# Designing an antibody Fv against a YceI family protein

The target is a YceI family protein from Burkholderiales, possibly a single domain of it.

Target sequence: MSRSALSLALAATVAATAANAQTVVRDGSEIAFTTRQMGVPVDGRFTQWQAQMRFDPKNPATGSVSFTIDTGSASFGASETDAEVKKPEWFYVVKFPRASFTSTGIQATGPGRYAVAGQLTIKGKAQPLTVPVQLAGDTASGSFAIKRLAFDIGSGDWADTSMVADEVQVRFKLKLAGLPK

Starting binder: VH: QVQLVQSGAEVKKPGASVKVSCKASGYTSTNYLFHWVRQAPGQGLEWMGTIIVKSGATNYAQKFQGRVSMTRDTSTSTVYMELSSLRYEDTAVYYCARVEYLYDKSTKTSYLSESDYWGQGTLVTVSS VL: QSVLTQPASVSGSPGQSITISCTGTSSDFGPNAEVSWYQQHPGKAPKLMIYENSKRPSGVSSRFSGSKSGNTASLTISGLQAEDEADYYCFSIMLFPFGVFGGGTKLTVL

The predicted pose of the binder on its target:
């Protein structure tokens, strides 16, 4: 009888620690980017991705963020372009179906503002990155730049940055559920 | 004055290949790209692909992936389009079109110029 | 396989203005797509009339103008003349150097 009561108390303790996880609400969320080809901005987005987050605004350093992006879900609104970016010169989706971001630290930088440090891995290349994030209500948003050639995106004959710019602007908007009050 | 002179008309059997050439006169740099465009009898223009002369980079319309190859020879100012596994519906006039791009050092970006020149067209007839 | 829709034909009388539309079938033809317009007389190679949505090459009459709003591009020919009777094609590049032509529009001058 006493051993059963102790087991229930341990189960309750474990359940309480799981309440800090957040869920991304897909409706109202996006991960998009802008590349430039010969000075012309070209917008793309990823339509398939997953996020895992634990975040407490009162204790941001205890949090974690992990993203997994299906590289084959890159969409430019044109079927031939969408097929091209799957090729070895670009995302090489057959070999590298996923890109990822894994946080290494979260720091408050002001009211509703955070810096999320981590590793961005695309096409098997890992680069350190710190992402500025604004949290307003239930929405986390921000933007950052990457250099595509650091990830071998557009390699070989496509490495000419005068034709396709090295800098890619990434922007995100994530609607969250389960934020602490 | 820039002229693009294409190779002469060809008659081919189904299953064969054809290689059309496009030679630029007055060609003094490599800052060009070439489109290959075809037009079946009584039909509209169809983009087949593009080659960037400087790098050799190519992109092909998905319809032609695996059957088309575009190459260049900068020493002779010539670009080539080869279409393999020919079918009756490949009967068309094949055009090359050259577009110049310019490098802007201040932005470190290349831009397309207004310069757009077309070859005279090459009739390829696929018949038994 | 054109994702760009043009009317099959348009007509006008000398001196009138006409407009030829080029509409993307979905988000495939977005606000960043740059449109060119080509004129083709029977038996001739196409000639560039408009590039970068609205720019005219040197030597093209100011009677030709282009615009683009959302997923629709337009070629306008003012002061219509008999020699304007030709086929007209829109051409678009989404990510360099991929392109697509519209189906073409036959312009008849009555």
């Amino acid at each position: 009888m006493s051993r059963s009561a102790l087991s229930l108390a341990l189960a309750a303790t474990v359940a309480a620690t799981a309440a800090n996880a957040q869920t991304v609400v897909r409706d109202g969320s996006e991960i998009a980017f802008t590349t430039r080809q010969m000075g012309v901005p070209v917008d793309g987005r990823f339509t398939q991705w997953q996020a895992q987050m634990r975040f407490d605004p009162k204790n941001p350093a205890t949090g974690s963020v992990s993203f997994t992006i299906d590289t084959g879900s890159a969409s430019f609104g044109a079927s031939e372009t969408d097929a091209e970016v799957k090729k070895p010169e670009w995302f090489y989706v057959v070999k590298f179906p996923r890109a990822s971001f894994t946080s290494t630290g979260i720091q408050a930088t002001g009211p509703g503002r955070y810096a999320v440090a981590g590793q961005l891995t695309i096409k098997g290349k890992a680069q350190p990155l710190t992402v500025p994030v604004q949290l307003a209500g239930d929405t986390a948003s921000g933007s950052f730049a990457i250099k595509r050639l650091a990830f071998d995106i557009g390699s070989g004959d496509w490495a000419d940055t005068s034709m396709v710019a090295d800098e890619v602007q990434v922007r995100f908007k994530l609607k969250l559920a389960g934020l602490p009050k | 004055q820039v002229q693009l002179v294409q190779s002469g008309a060809e008659v081919k059997k189904p299953g064969a290949s054809v290689k059309v050439s496009c030679k630029a006169s007055g060609y003094t740099s490599t800052n060009y790209l070439f489109h290959w465009v075809r037009q079946a009898p009584g039909q509209g223009l169809e983009w087949m692909g593009t080659i960037i002369v400087k790098s050799g980079a190519t992109n092909y319309a998905q319809k032609f992936q695996g059957r088309v190859s575009m190459t260049r020879d900068t020493s002779t100012s010539t670009v080539y389009m080869e279409l393999s596994s020919l079918r009756y519906e490949d009967t068309a006039v094949y055009y090359c079109a050259r577009v110049e791009y310019l490098y802007d050092k201040s932005t470190k970006t290349s831009y397309l110029s207004e310069s757009d020149y077309w070859g005279q067209g090459t009739l390829v007839t696929v018949s038994s | 396989q054109s994702v760009l829709t043009q009317p099959a034909s348009v007509s006008g009388s000398p001196g009138q203005s006409i407009t030829i539309s080029c509409t993307g079938t979905s988000s495939d033809f977005g606000p960043n797509a740059e449109v060119s317009w080509y004129q083709q007389h029977p038996g001739k190679a196409p000639k560039l009339m408009i590039y970068e949505n609205s720019k005219r090459p040197s030597g093209v009459s100011s009677r030709f103008s282009g615009s683009k709003s959302g997923n629709t591009a337009s070629l306008t020919i003012s002061g219509l003349q008999a020699e304007d009777e030709a086929d007209y094609y829109c051409f678009s590049i989404m990510l360099f150097p991929f392109g697509v032509f519209g189906g073409g529009t036959k312009l008849t001058v009555l």

The site spans a stretch from Thr35 to Val42, a loop and helix region from Phe76 to Trp90, and a loop from Asp157 to Val164. Binder residues always carry VH or VL, numbered sequentially along each chain; all other residues are the target's. Every structure and binding effect here is computed, not measured. Each candidate is compared with the baseline, the best design so far.

## CDR-H3 and its partner CDR-L3

Problem: Say we engineer VH T109D + VL I93Y into the binder. Is a gain, a loss or no real change in binding predicted?

Solution: A large loss. In CDR-H3, VH Thr109 rests against Met38, whereas the aspartate meets Gly39 and forms a salt bridge with Arg36. Neighbouring VH Ser110 rearranges its hydrogen bonds to Ser162. VL position 93, in CDR-L3, makes no lasting target contact either way. Neither mutation can be blamed alone, but the new salt bridge does not rescue the pair.

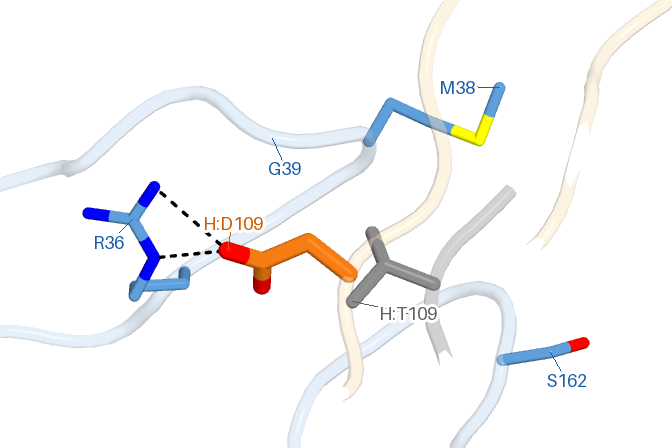
VH T109D near Arg36, Met38, Gly39 and Ser162, with the old side chain gray, the new one orange and target residues blue. Only one of the repeated predictions is pictured each time, with dashes for its possible hydrogen bonds; a bond that most other predictions lack is treated as absent in the text.

Problem: Hypothetically, would VH Y101M + VL L95H make predicted binding worse or better?

Solution: Much worse. VH Tyr101 lies against Met38 and Met163, and VL Leu95 against Gln37, Val42 and Thr81. The candidate has no reliable modelled placement, so its contacts are unknown. Losing the ring or making the leucine site more polar could each be responsible.

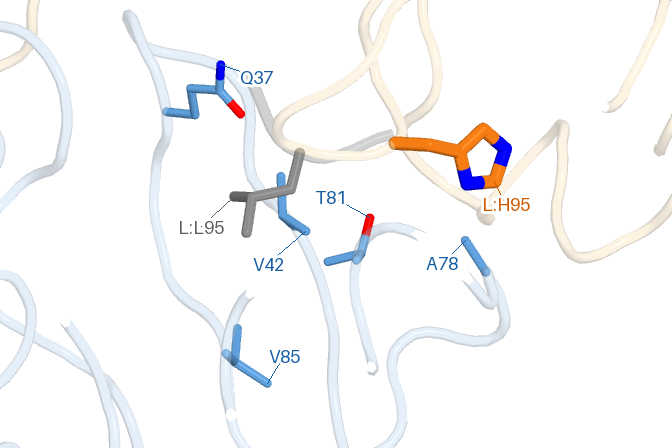
VL L95H with Gln37, Val42, Ala78, Thr81 and Val85.

Problem: Is the VH S110P variant expected to keep, gain or lose binding?

Solution: It is likely to lose a great deal. VH Ser110 hydrogen-bonds to Ser162 through both backbone and side chain. Proline has neither an amide hydrogen nor a hydroxyl, and sits against Met38, Gly39 and Val40 instead. The pose shifts, taking VH Tyr101 off Met163, which suggests that the serine helps position the loop.

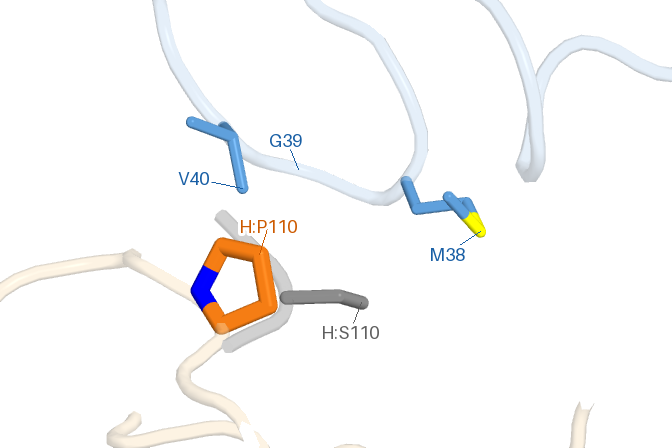
VH S110P with Met38, Gly39 and Val40, the old binder laid onto the new pose.

## Trp158 and the helical edge

Problem: Say we introduce VH G56N + VL P97V. Does the prediction show a gain, a loss or no real change?

Solution: A gain. VH position 56, in CDR-H2, only grazes Asp157 before and after. In CDR-L3, VL Val97 keeps the proline's contact with Trp158 and adds Glu84, while VL Ser27 replaces VL Asp28 in hydrogen-bonding to Gly77. Freeing the backbone from proline may help, though the mutations are not separated. Both enter the baseline.

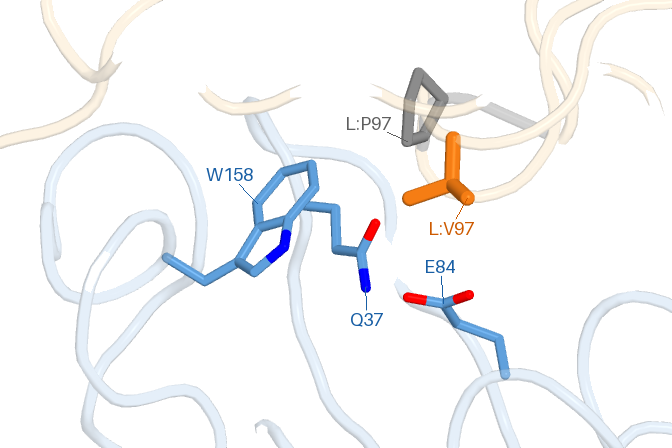
VL P97V with Gln37, Glu84 and Trp158.

Problem: Would VL M94S + VL F98N be predicted to weaken binding or strengthen it?

Solution: To weaken it sharply. VL Phe98 covers Glu80 and Glu84, but asparagine reaches only Glu80. VL position 94 is marginal to the interface with either side chain, and contacts with Met38 and Gly77 disappear elsewhere. Trading bulky nonpolar residues for small polar ones may leave CDR-L3 poorly supported.

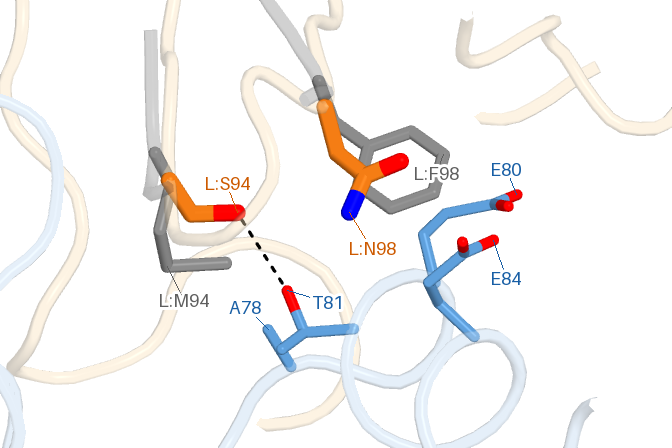
VL F98N and VL M94S with Ala78, Glu80, Thr81 and Glu84.

## In and behind the Met38 patch

Problem: Should we expect VH S110Y to keep, gain or lose binding?

Solution: Expect a heavy loss. The tyrosine touches Met38 and Ser162 and makes a backbone hydrogen bond to Gly39, but the serine's bonds to Ser162 vanish. VH Thr109 and VH Tyr111 also leave Met38. As with proline, new contacts apparently cannot replace that polar anchor.

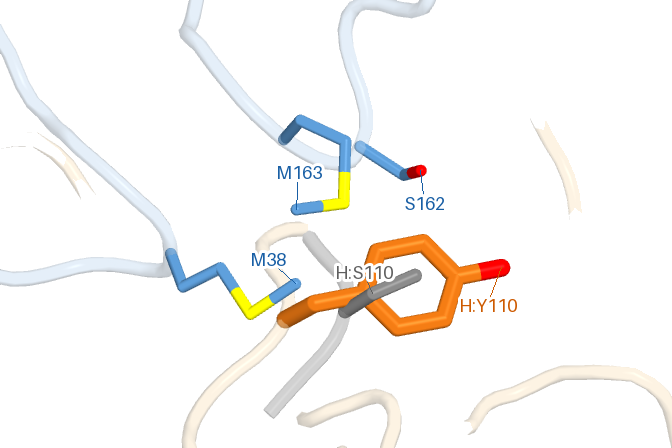
VH S110Y with Met38, Ser162 and Met163.

Problem: Suppose we make VH Y111N. Is the computed result a gain, a loss or no real change?

Solution: A large loss. The ring of VH Tyr111 lies against Met38, which the short, polar asparagine hardly reaches. VH Thr109 loses Met38 too, and VL Asn32 slides from Pro41 toward Val42 and Asp43. Methionine often associates with aromatic rings, so the missing ring is a plausible cause.

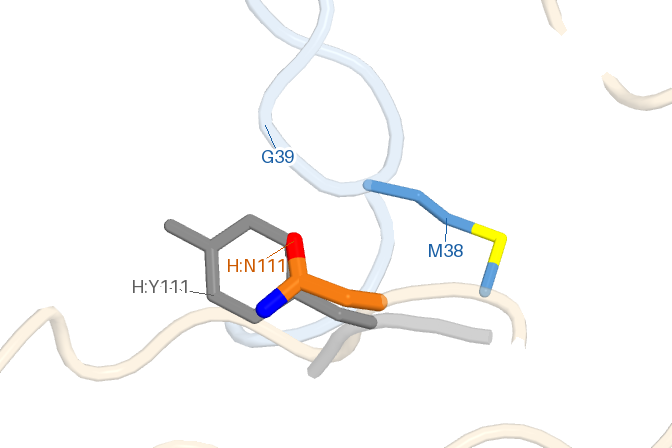
VH Y111N with Met38 and Gly39.

Problem: Hypothetically, is predicted binding worse or better with VL I93L?

Solution: Better. Neither isoleucine nor leucine at this CDR-L3 position holds a contact with the target, so contacts do not explain the result. Leucine may fit the Fv's own interior better and support the loop. The mutation joins the baseline.

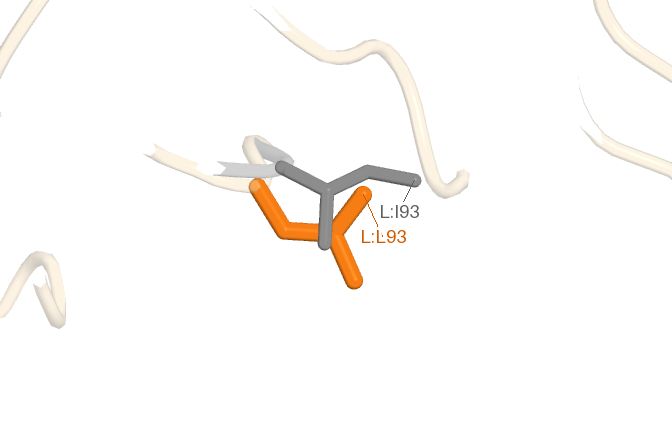
VL I93L, with no target residue close enough to draw.

Problem: Is VH L33I likely to keep, gain or lose binding?

Solution: It is predicted to lose a lot. In CDR-H1, VH Leu33 brushes Met38, and isoleucine brushes Met163 instead. Farther away, VL Met94 loses its backbone hydrogen bond to Gln37 and VL Leu95 leaves Thr35. Branching nearer the backbone may disturb adjacent loops, since the direct contact seems too slight to account for the loss.

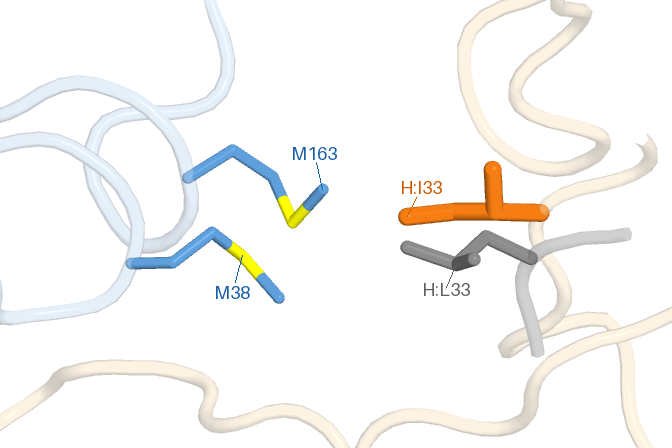
VH L33I with Met38 and Met163.

## CDR-L3 and the surrounding loops

Problem: Say we engineer in VL V97F. Gain, loss or no real change in predicted binding?

Solution: Gain. In the current baseline, VL Val97 touches Trp158 and hydrogen-bonds to Gln37 through its backbone. Phenylalanine keeps both and also lies against Gln37, Met38 and Met163, while adjacent VL Phe96 picks up Phe76. The ring probably fills a largely nonpolar space between two target segments that valine cannot span. It is carried forward.

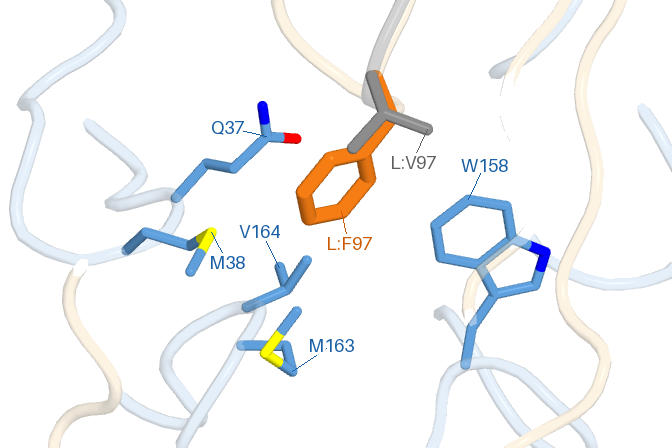
VL V97F with Gln37, Met38, Trp158, Met163 and Val164.

Problem: Would VH S55R make the binder worse or better in the prediction?

Solution: Neither. In CDR-H2, VH Ser55 touches Asp157 and hydrogen-bonds to its backbone. Arginine bonds to the Gly156 backbone instead and touches Asp157 and Asp160, but forms no salt bridge. This looks like an even trade, and the baseline keeps serine.

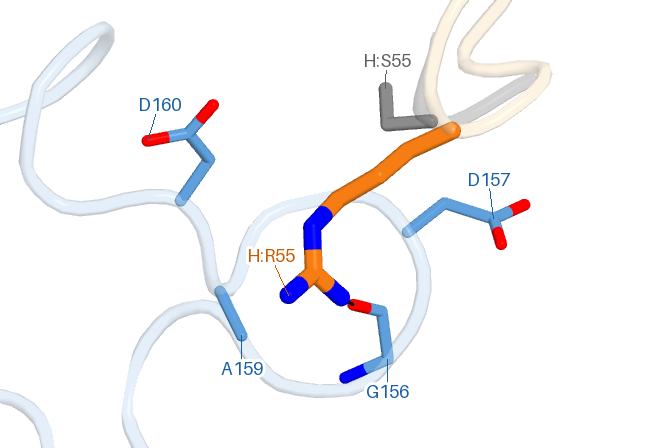
VH S55R with Gly156, Asp157, Ala159 and Asp160.

Problem: Is the VH Y111W variant expected to keep, gain or lose binding?

Solution: It is likely to keep it. Tryptophan preserves the tyrosine's contact with Met38 and extends to Gly39. Set beside the asparagine result, this suggests that a broad ring matters here and extra size adds little. Tyrosine stays.

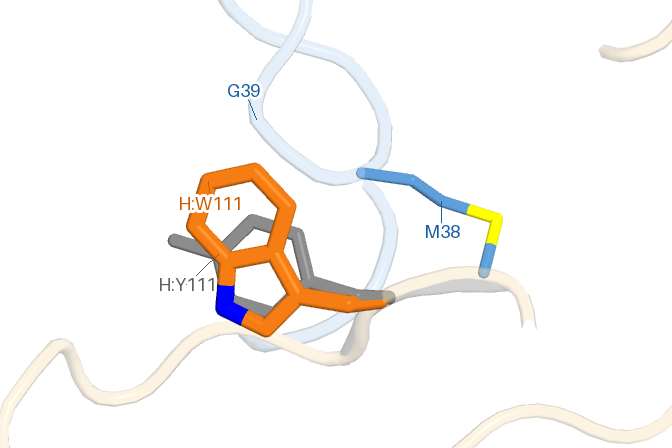
VH Y111W with Met38 and Gly39.

Problem: Suppose we add VL S27R + VL F97P. Is a gain, a loss or no real change predicted?

Solution: A large loss. In CDR-L1, arginine still touches Gly77 but lacks the serine's hydrogen bonds to the Phe76 and Gly77 backbone. VL Pro97 retains only Trp158, giving up Met38, Met163 and the backbone bond to Gln37. The gain from VL V97F makes the lost ring a likely contributor, though the arginine may also cost something.

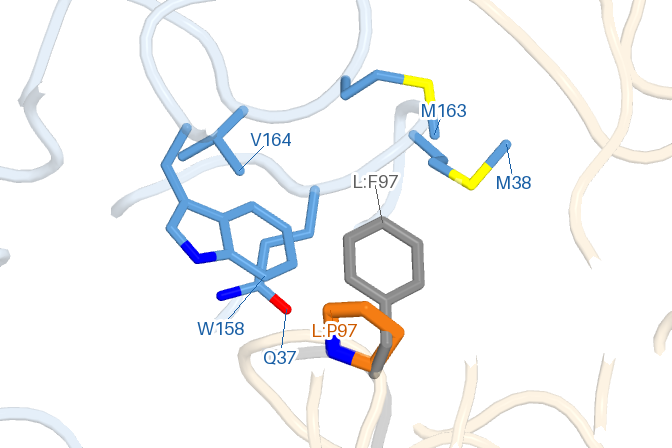
VL F97P with Gln37, Met38, Trp158, Met163 and Val164.

Problem: Hypothetically, would VL A33G worsen or improve computed binding?

Solution: Neither. This CDR-L1 position has no persistent target contact as alanine or glycine, and the methyl group appears dispensable. The baseline is unchanged.

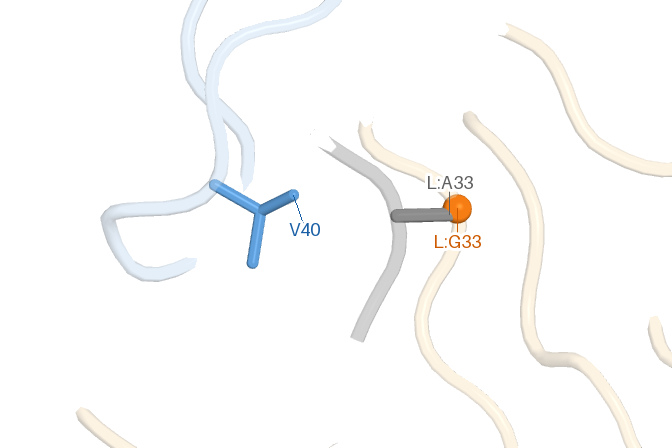
VL A33G with Val40.

Problem: Should VL F96G be expected to keep, gain or lose binding?

Solution: It is likely to lose binding. VL Phe96 nestles among Phe76, Thr81, Glu84, Val85 and Trp90. Glycine keeps the backbone hydrogen bond to Gln37 but none of those side-chain contacts. Leaving this largely hydrophobic pocket empty probably explains the loss.

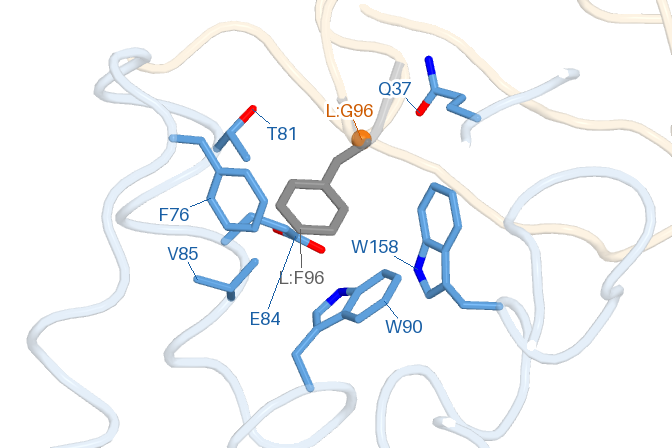
VL F96G with Gln37, Phe76, Thr81, Glu84, Val85, Trp90 and Trp158.

## CDR-H3 beside Ser162 and Met38

Problem: Say we build in VH K108L + VH S110V. Does predicted binding show a gain, a loss or no real change?

Solution: A loss. VH Lys108 only skims Thr161 and Ser162, and leucine has no lasting contact. VH Val110 touches Met38 and Ser162 without the serine's hydrogen bonds, while VH Thr109 and VH Tyr111 leave Met38. This echoes the other serine replacements, although valine's share is not isolated.

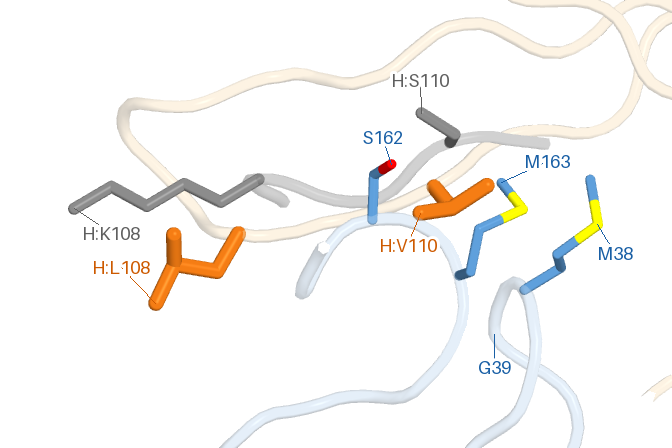
VH S110V and VH K108L with Met38, Gly39, Ser162 and Met163.

Problem: Would VH L112V be predicted to make binding worse or better?

Solution: Neither. Leucine and valine both rest against Met38, so a smaller aliphatic side chain appears sufficient. The baseline retains leucine.

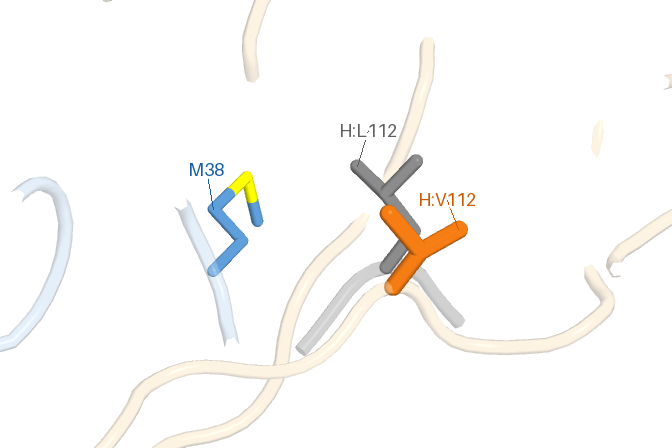
VH L112V with Met38.

## What this target wants

The best design carries VH G56N + VL I93L + VL P97F, the last reached through valine. Its modelled interface is confident, and it is predicted to bind far better than the starting binder.

Final binder: VH: QVQLVQSGAEVKKPGASVKVSCKASGYTSTNYLFHWVRQAPGQGLEWMGTIIVKSNATNYAQKFQGRVSMTRDTSTSTVYMELSSLRYEDTAVYYCARVEYLYDKSTKTSYLSESDYWGQGTLVTVSS VL: QSVLTQPASVSGSPGQSITISCTGTSSDFGPNAEVSWYQQHPGKAPKLMIYENSKRPSGVSSRFSGSKSGNTASLTISGLQAEDEADYYCFSLMLFFFGVFGGGTKLTVL

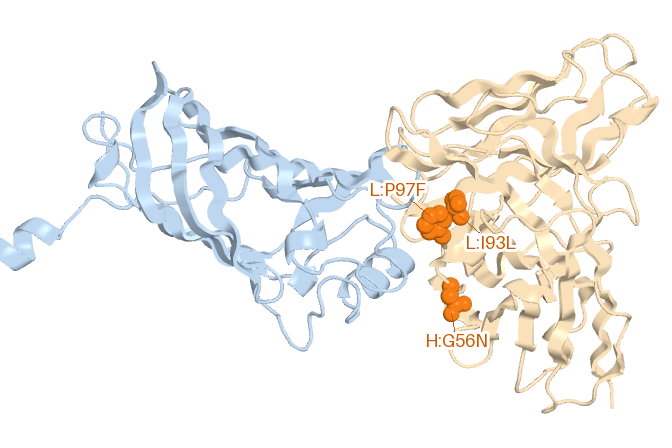
The final complex, with the target pale blue, the binder pale orange and side chains that differ from the start as orange spheres.

The predictions favor a hydrophobic CDR-L3 whose backbone hydrogen-bonds to Gln37. VL Phe96 fills the pocket by Phe76, Val85 and Trp90, while VL Phe97 bridges Met38, Trp158 and Met163. VL Leu95 and VL Phe98 flank them and, like VH Tyr101, look worth keeping, though each is changed only in a pair.

In CDR-H3, the predictions favor serine at VH 110 for hydrogen bonding to Ser162, an aromatic ring at VH 111 against Met38, and leucine or valine at VH 112. Behind the contacts, leucine is preferred to isoleucine at both VH 33 and VL 93.

They argue against shrinking the central aromatic residues, returning proline to VL 97, or trading the Ser162 hydrogen bonds for bulk. Charges added near oppositely charged target residues bring no predicted gain in the candidates tried.